Scientist: The target is the secretion system C-terminal sorting domain-containing protein from Bacteroidales bacterium.

Its sequence: MQSNSVMVLVLNNTLYVNLGKIIKRGNLIIHDASGKTIFKEQIEETNYEVIKLDQPQGKYWITIDSENDLTKKTFHLK

The starting nanobody, numbered sequentially like the target: QVQLQESGGGLVQAGGSLRLSCAASGRGAILLVMGWFRKAPGKEREFVAAIVWSTGSIYYADSVKGRFAFSRDNAKNTVYLQMNSLKPEDTAVYYCVAIMIPRDPLNRRVMNFYWGQGTQVTVSS

Folding the sequences together gives this model.
């Protein structure tokens, strides 16, 4: 059980991502159902990201890749 | 310091109604989202309804659309959840949630999900 788990709330096409801890350096990557990368950004000195996605409804994956931690979560756009 | 005050839970027969409220208070924070999640025994916490504060856009989980109505009072930083046509499946602890960032520019990179204490809603058949 992770005490600093990532939480993702999706409201329409906007993701509110709590990273669970302050990440000094890392990458946030979103893939669609086919495995195609549709969004990538660097994480710098923050514990959250707010991301607007202009993408079709469906299932997606978010990956948070930081120095000592890799987290994957699924989410749906409706 | 941010505080959430919830009220309105209780026991009601199936088909009945309840109204939940949640007031957010505190200085030094910018409110982005307010809403409701619920936790039933043996199930994971699930999204119910929320509002994006700046736009006023309201979103519902599919399981409650048409039965629950979300509203807010901007002056009081308060949200309400009118729950109609209640079913036994709606039995859960309902949690108010607020997503906020600090007003202080030096702390703008710190976003928090603030949770209320929860209020029990029990729907008897």
């Amino acid at each position: 059980m992770q005490s600093n788990s990532v939480m993702v709330l999706v409201l329409n096409n906007t993701l509110y991502v709590n990273l669970g801890k302050i990440i000094k350096r890392g990458n946030l990557i979103i893939h669609d159902a086919s495995g195609k990368t549709i969004f990538k950004e660097q994480i710098e000195e923050t514990n959250y990201e707010v991301i607007k996605l202009d993408q079709p409804q469906g299932k997606y994956w978010i990956t948070i890749d930081s120095e000592n931690d890799l987290t994957k979560k699924t989410f749906h756009l409706k | 310091q941010v505080q959430l005050q919830e009220s309105g839970g209780g026991l009601v027969q199936a088909g009945g109604s309840l109204r939940l409220s949640c007031a957010a208070s505190g200085r030094g924070a910018i409110l982005l989202v307010m809403g409701w999640f619920r936790k039933a025994p043996g199930k994971e916490r699930e999204f119910v309804a929320a509002i994006v504060w700046s736009t006023g856009s309201i979103y519902y989980a599919d399981s409650v659309k048409g039965r629950f109505a979300f509203s807010r009072d901007n002056a009081k930083n308060t949200v309400y959840l009118q729950m109609n046509s209640l079913k036994p499946e709606d039995t859960a602890v309902y949690y108010c949630v607020a997503i906020m960032i600090p007003r202080d520019p030096l702390n703008r990179r710190v976003m928090n999900f603030y949770w209320g204490q929860g209020t029990q809603v029990t729907v008897s058949s």

Colleague: Every structure and outcome here is a prediction, with no binding measurements involved.

Scientist: What does Arg108 to Pro do in the nanobody's CDR3? The arginine's backbone hydrogen-bonds to target Tyr48.

Colleague: The design is level with its parent in silico, so the starting sequence stays. Proline makes no lasting target contact, suggesting that this bond is dispensable.

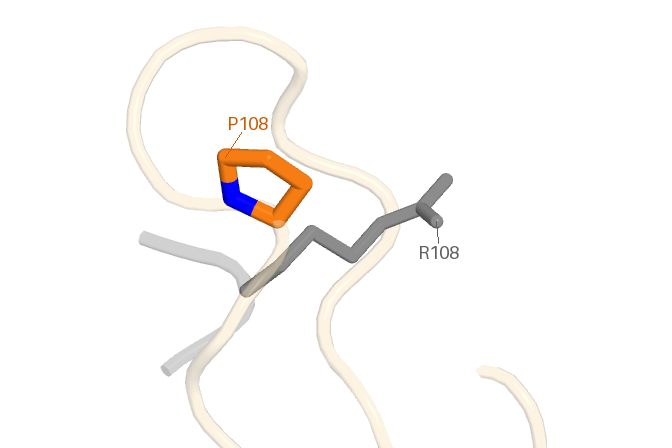
Arg108 to Pro, with the old side chain gray and the new one orange; target residues, blue in close-ups, are too distant to appear. Only one of the repeated predictions is pictured each time, with dashes for its possible hydrogen bonds; only those that persist from model to model count as bonds in the text.

Scientist: What about Val33 to Met, Tyr59 to Val and Arg109 to Leu? Val33 in CDR1 meets target Leu11 and Tyr16, Tyr59 in CDR2 meets target Leu11 and Asn12, and Arg109 in CDR3 touches target Thr46, adding a backbone hydrogen bond.

Colleague: Together they underperform the parent. No reliable pose emerges, so the cause is unclear.

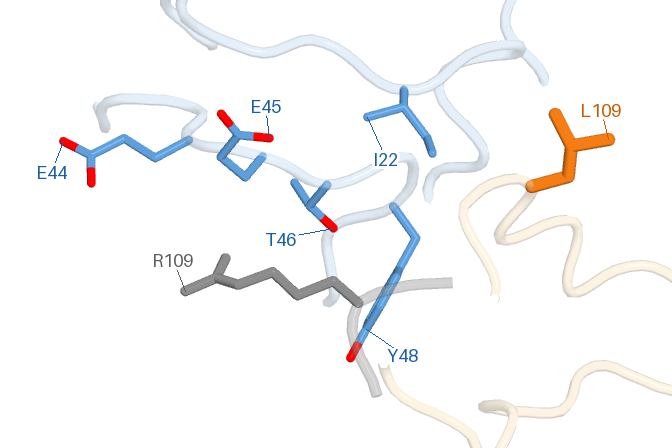
Arg109 to Leu, laid onto the parent's pose near target Glu45, Thr46 and Tyr48.

Scientist: And Ile101 to Leu, where CDR3 rests against target Tyr48?

Colleague: It ties with the parent and isn't kept. Leucine touches the same ring, so the two similar hydrophobic side chains seem interchangeable here.

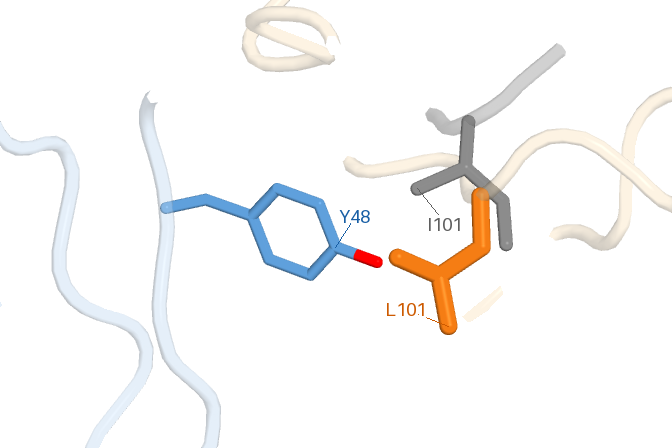
Ile101 to Leu beside target Tyr48.

Scientist: Asn107 in CDR3 has no stable target contact. How does Asn107 to Gly fare?

Colleague: It outperforms the parent in silico and takes its place. Glycine makes no stable contact either, but binder Ile99 now reaches target Leu9, binder Val110 meets target Asn47, and binder Met111 gains a backbone hydrogen bond to target Asn18. Binder Arg108 loses its bond to target Tyr48. Glycine's backbone freedom may let the loop settle more closely.

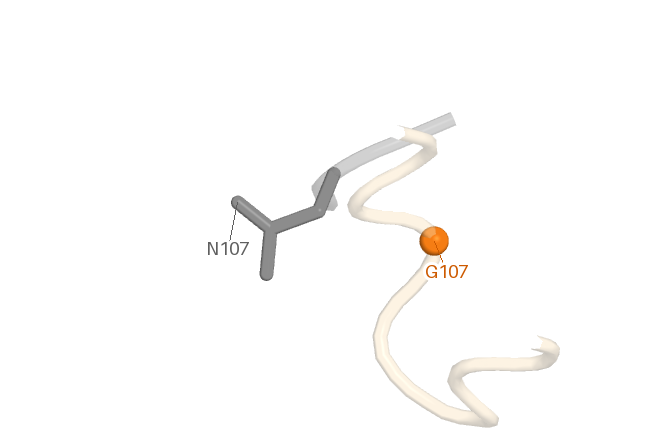
Asn107 to Gly, with the old binder laid onto the new pose.

Scientist: Take Val52 to Ser, Val110 to Thr and Phe113 to Pro. Val52 in CDR2 grazes target Leu11 and Tyr16. In CDR3, Val110 touches target Asn47, while Phe113 spans target Met7, Leu9, Tyr16 and Asn18.

Colleague: That design underperforms by a wide margin and has no dependable pose. Removing the broadly contacting phenyl ring is a plausible cause, though the mutations aren't separated.

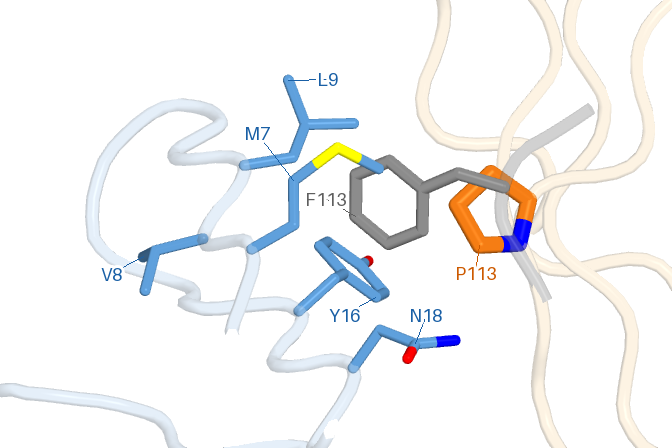
Phe113 to Pro among target Met7, Leu9, Tyr16 and Asn18.

Scientist: What about Tyr59 to Arg alone? In this parent the tyrosine lies against target Asn12.

Colleague: In silico, it underperforms. Arginine hydrogen-bonds to the backbone of target Val10 and touches target Leu11, but brings its positive charge near target Lys78. Repulsion, loss of the ring, or both may outweigh the new bond.

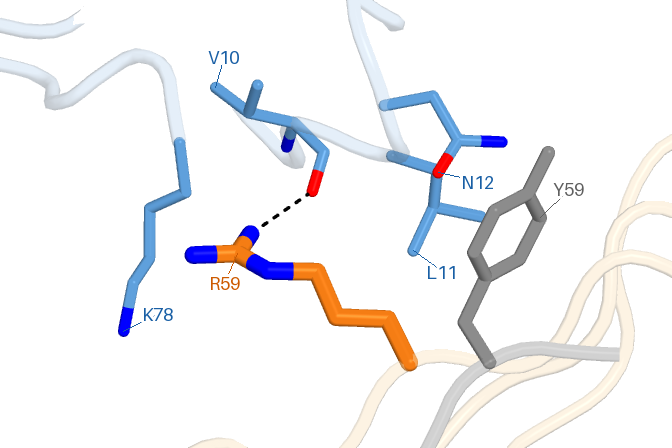
Tyr59 to Arg near target Val10, Leu11, Asn12 and Lys78.

Scientist: Binder Ile101 now only brushes target Tyr48. What happens with Ile101 to Tyr?

Colleague: The design underperforms the parent. The tyrosine both lies against target Tyr48 and hydrogen-bonds to it, so the contacts don't explain the result.

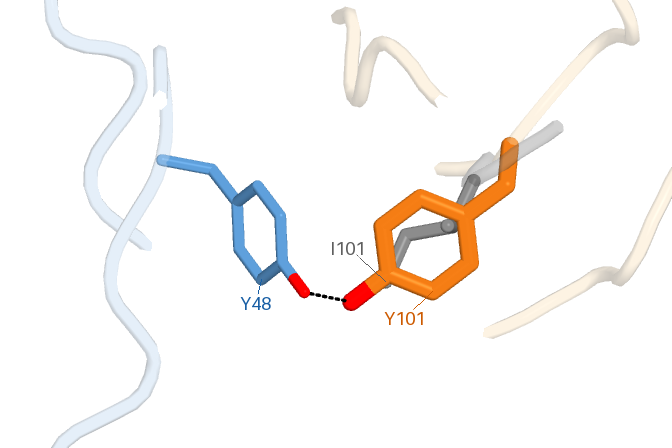
Ile101 to Tyr beside target Tyr48.

Scientist: Consider Leu32 to Asp, Tyr59 to Leu and Asn112 to Gly. Leu32 in CDR1 has no persistent contact, Tyr59 meets target Asn12, and Asn112 in CDR3 skims target Asn18 and Asn47.

Colleague: This combination greatly underperforms, and its placement is uncertain. A new charge, a missing ring or a looser backbone could each contribute.

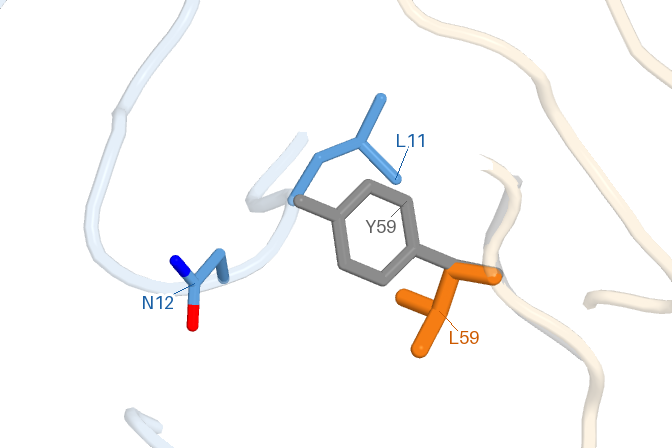
Tyr59 to Leu, laid onto the parent's pose by target Leu11 and Asn12.

Scientist: How about Leu32 to Val, Val33 to Leu and Phe113 to Leu? Leu32 lacks a regular partner, Val33 touches target Leu11 and Tyr16, and Phe113 covers target Met7, Leu9, Tyr16 and Asn18.

Colleague: They underperform in silico, with no trustworthy pose. All three positions stay hydrophobic, which suggests that shape matters at one or more of them.

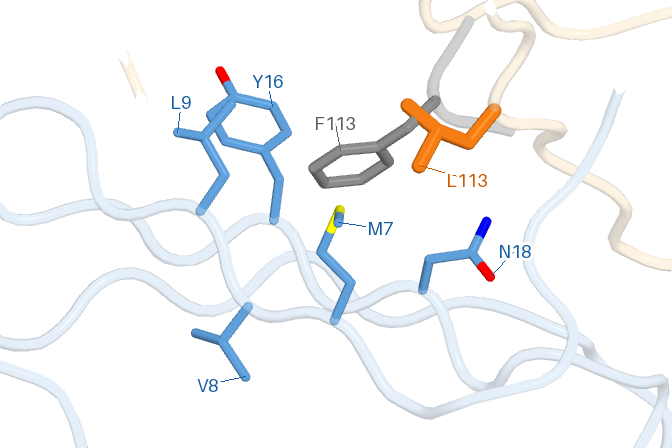
Phe113 to Leu among target Met7, Leu9, Tyr16 and Asn18.

Scientist: And Tyr59 to Arg with Val110 to Ile and Asn112 to Asp? Tyr59 contacts target Asn12, Val110 contacts target Asn47, and Asn112 lightly touches target Asn18 and Asn47.

Colleague: The design underperforms heavily and can't be placed with confidence. Arg59 alone costs less, so the CDR3 mutations probably add to the damage.

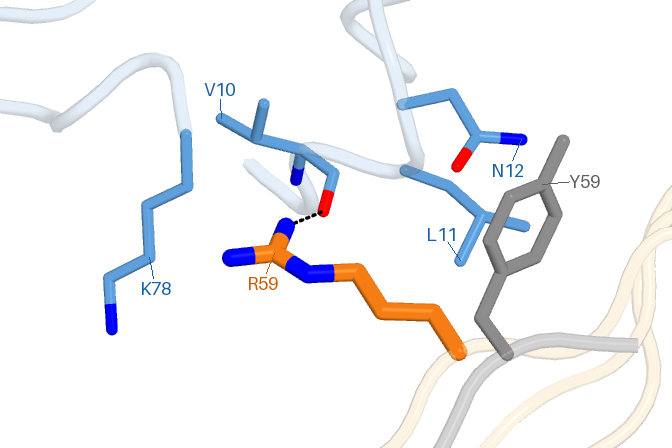
Tyr59 to Arg with target Val10, Leu11, Asn12 and Lys78.

Scientist: In this parent, binder Arg109 leans on target Tyr48. What does Arg109 to Gly give?

Colleague: A design that underperforms and lacks a reliable pose. Glycine has no side chain to lay against the ring, and it may also make this stretch too flexible.

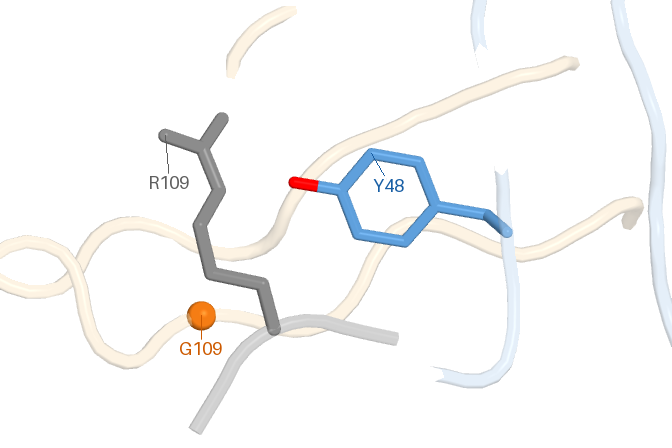
Arg109 to Gly beside target Tyr48.

Scientist: What about Arg108 to Lys, Arg109 to Val and Phe113 to Gln? Arg108 has no lasting contact, Arg109 meets target Tyr48, and Phe113 covers the patch around target Leu9 and Tyr16.

Colleague: They underperform severely in silico, leaving the pose unresolved. Polar glutamine probably suits that largely hydrophobic patch poorly, but its effect isn't isolated.

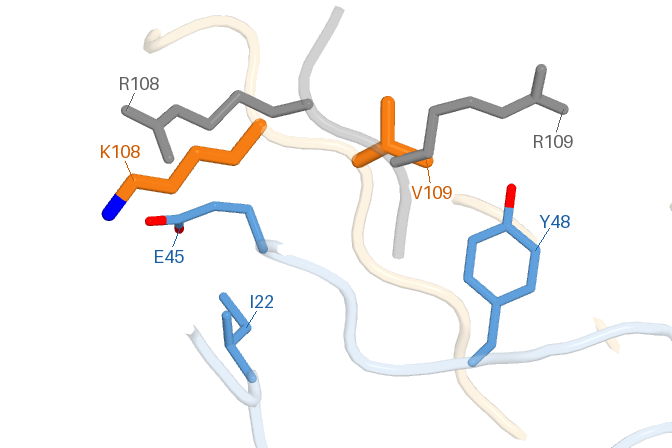
Arg109 to Val and Arg108 to Lys near target Ile22, Glu45 and Tyr48.

Scientist: Now take Thr55 to Ser, Ile101 to Leu and Pro102 to Gly. Ile101 grazes target Tyr48, while Thr55 in CDR2 and Pro102 in CDR3 make no consistent contact.

Colleague: This design outperforms the parent, and all three mutations carry forward. Leu101 rests on target Tyr48, while binder Arg108 gains contact with target Ile22 and a salt bridge to target Glu45. Exchanging rigid proline for glycine may reposition the loop. Leu101 alone was neutral in the starting sequence, but no single mutation can be credited here.

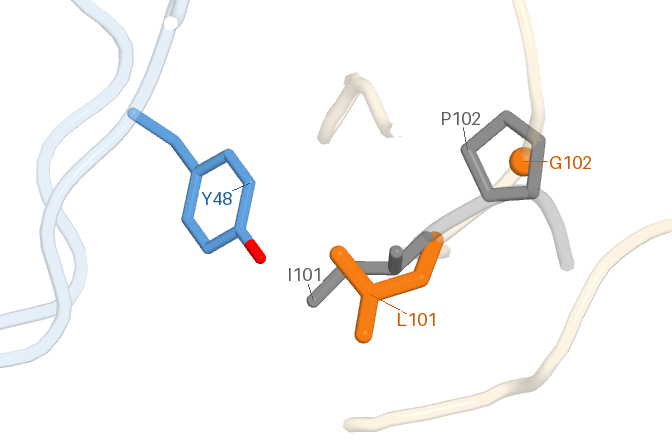
Ile101 to Leu and Pro102 to Gly near target Tyr48.

Scientist: How does Tyr59 to Met fare? The ring now touches target Leu11 and Asn12.

Colleague: It underperforms the new parent. Methionine keeps only the contact with target Leu11, although binder Ser57 gains a hydrogen bond to target Asn12. A flexible chain may cover this spot less well than tyrosine's flat ring.

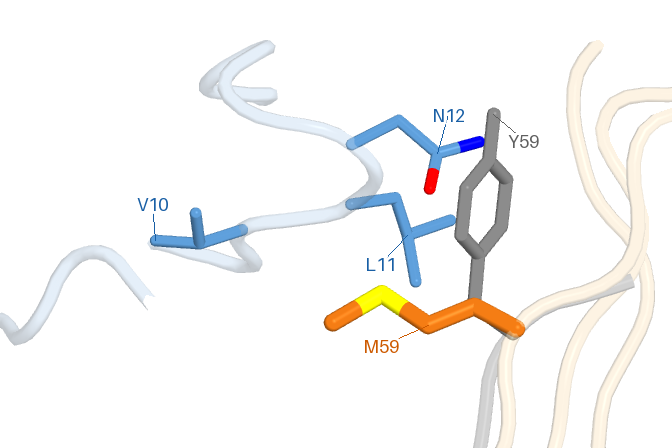
Tyr59 to Met near target Val10, Leu11 and Asn12.

Scientist: And Val52 to Phe, where the valine just reaches target Leu11 and Tyr16?

Colleague: In silico, the design underperforms. Phenylalanine contacts both more fully and binder Trp115 reaches target Leu9, but binder Met111 loses target Val17. The added bulk may shift the nanobody at CDR3's expense.

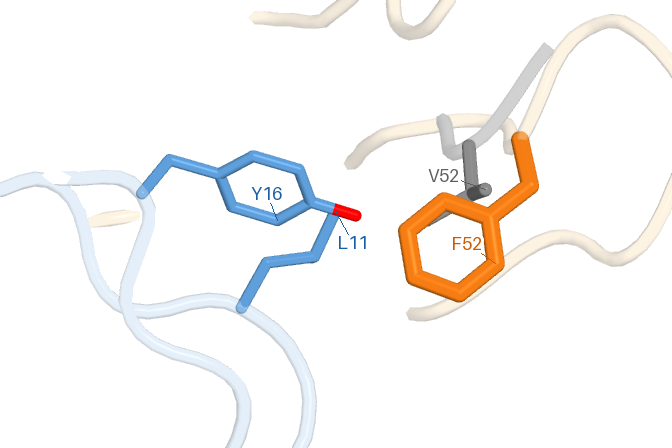
Val52 to Phe beside target Leu11 and Tyr16.

Scientist: Consider Val33 to Ile, Tyr59 to Trp and Arg108 to Pro. Val33 meets target Leu11 and Tyr16, Tyr59 meets target Leu11 and Asn12, and Arg108 engages target Ile22 and Glu45.

Colleague: That underperforms by a large margin. The new residues keep those partners, except that the salt bridge disappears. Binder Arg109 gains a backbone hydrogen bond to target Thr46, but binder Phe37 and Ile99 lose target Leu9, and binder Ala50 loses target Leu11. Larger side chains may prop the surfaces apart. Proline, neutral earlier, may also cost more now that there is a salt bridge to lose.

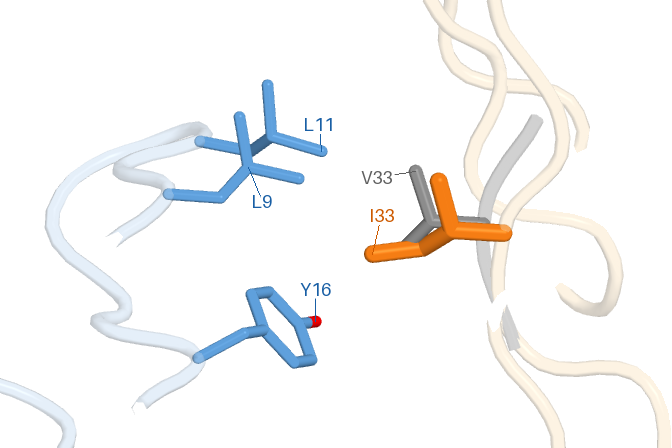
Val33 to Ile near target Leu9, Leu11 and Tyr16.

Scientist: What if Val33 to Ile comes with Ile99 to Val and Asp104 to Ser? Val33 touches target Leu11 and Tyr16. In CDR3, Ile99 sits against target Leu9 and Tyr16, and Asp104 skims target Ile22.

Colleague: The combination underperforms. Ile33 adds target Leu9 to its contacts, but Val99 only grazes that leucine and loses target Tyr16, and Ser104 has no stable partner. Shortening residue 99 may leave a gap, although the other mutations could contribute.

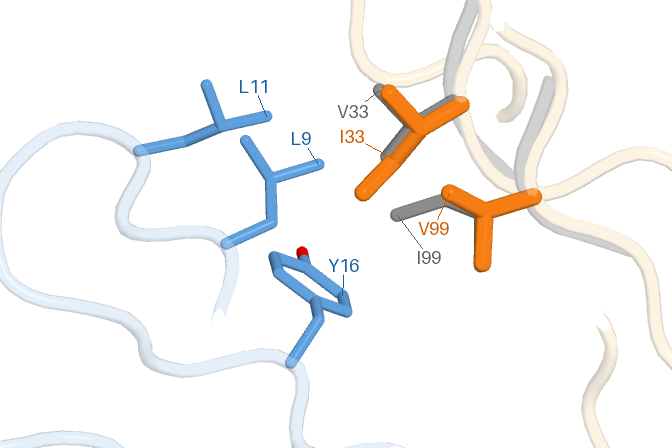
Val33 to Ile and Ile99 to Val by target Leu9, Leu11 and Tyr16.

Scientist: Binder Leu101 rests on target Tyr48. What happens with Leu101 to Tyr?

Colleague: It outperforms in silico and becomes the parent. Tyrosine keeps that contact, binder Arg109 switches from leaning on target Tyr48 to hydrogen-bonding with it, and binder Asn112 gains a hydrogen bond to target Asn47. Tyr101 underperformed before Ser55 and Gly102 were present, so its value seems to depend on context, perhaps on a loop able to accommodate the ring.

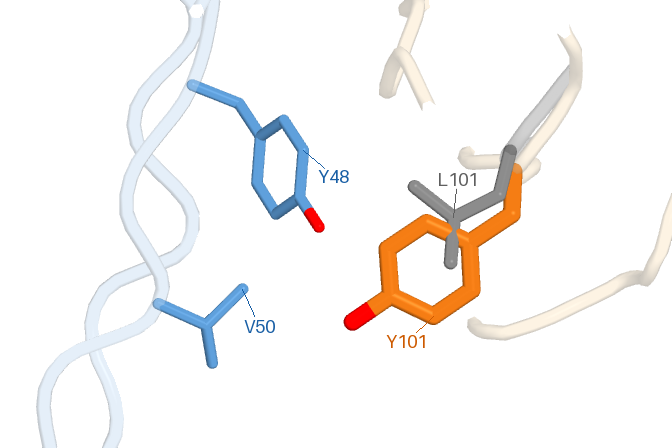
Leu101 to Tyr near target Tyr48 and Val50.

Scientist: And Met111 to Gln in CDR3? The methionine lies against target Tyr16, Val17 and Tyr48, with backbone hydrogen bonds to target Asn18 and Asn47.

Colleague: The design greatly underperforms. Glutamine keeps the backbone bonds and the contact with target Tyr48, but loses target Tyr16 and Val17. The side chains are similar in length, so this site probably needs methionine's hydrophobic character.

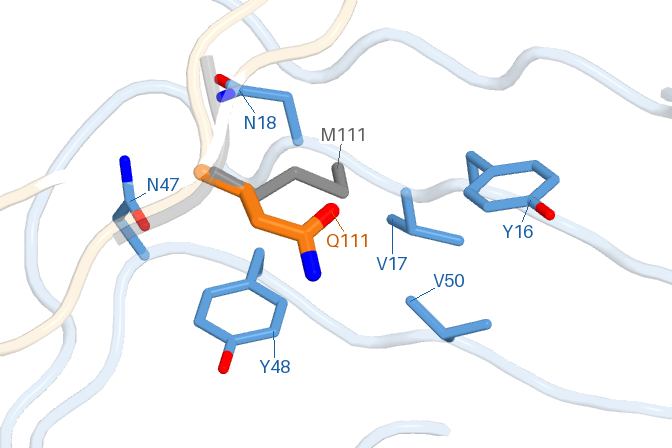
Met111 to Gln among target Tyr16, Val17, Asn18, Asn47 and Tyr48.

Scientist: Which design is best overall?

Colleague: The one with Thr55 to Ser, Ile101 to Tyr, Pro102 to Gly and Asn107 to Gly. It far outperforms the start in silico, with a confidently predicted interface.

Its sequence: QVQLQESGGGLVQAGGSLRLSCAASGRGAILLVMGWFRKAPGKEREFVAAIVWSSGSIYYADSVKGRFAFSRDNAKNTVYLQMNSLKPEDTAVYYCVAIMYGRDPLGRRVMNFYWGQGTQVTVSS

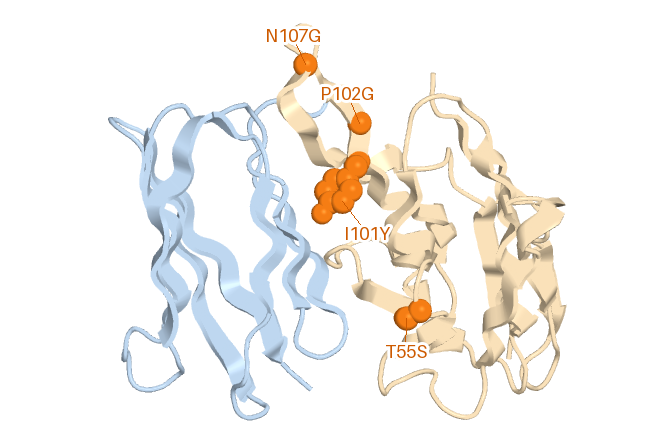
The final complex, with the target pale blue, the binder pale orange and side chains that differ from the start as orange spheres.

Scientist: What does this target want from a binder?

Colleague: The predictions favor closely fitted hydrophobic cover over the target strands bearing Met7, Leu9, Leu11 and Tyr16. Binder Val33, Ala50, Ile99 and Phe113 supply it, along with framework Phe37, Phe47 and Trp115. They also favor the binder's Met111, which combines nonpolar contact with backbone hydrogen bonds, and its Tyr59 beside target Leu11 and Asn12.

Around that core, binder Tyr101 and Arg109 engage target Tyr48, and binder Val110 and Asn112 engage target Asn47, in a loop with glycines at 102 and 107. Salt bridges join binder Arg108 to target Glu45 and binder Asp62 to target Lys78.

On the binder, the predictions disfavor polar glutamine at 111, a bulky ring at 52, glycine at 109, and arginine or methionine at 59. Every design replacing Val33 or Phe113 also underperforms, though always with other mutations present. An extra local contact is no guarantee of stronger predicted binding, so each mutation needs judging across the whole interface and in its own parent.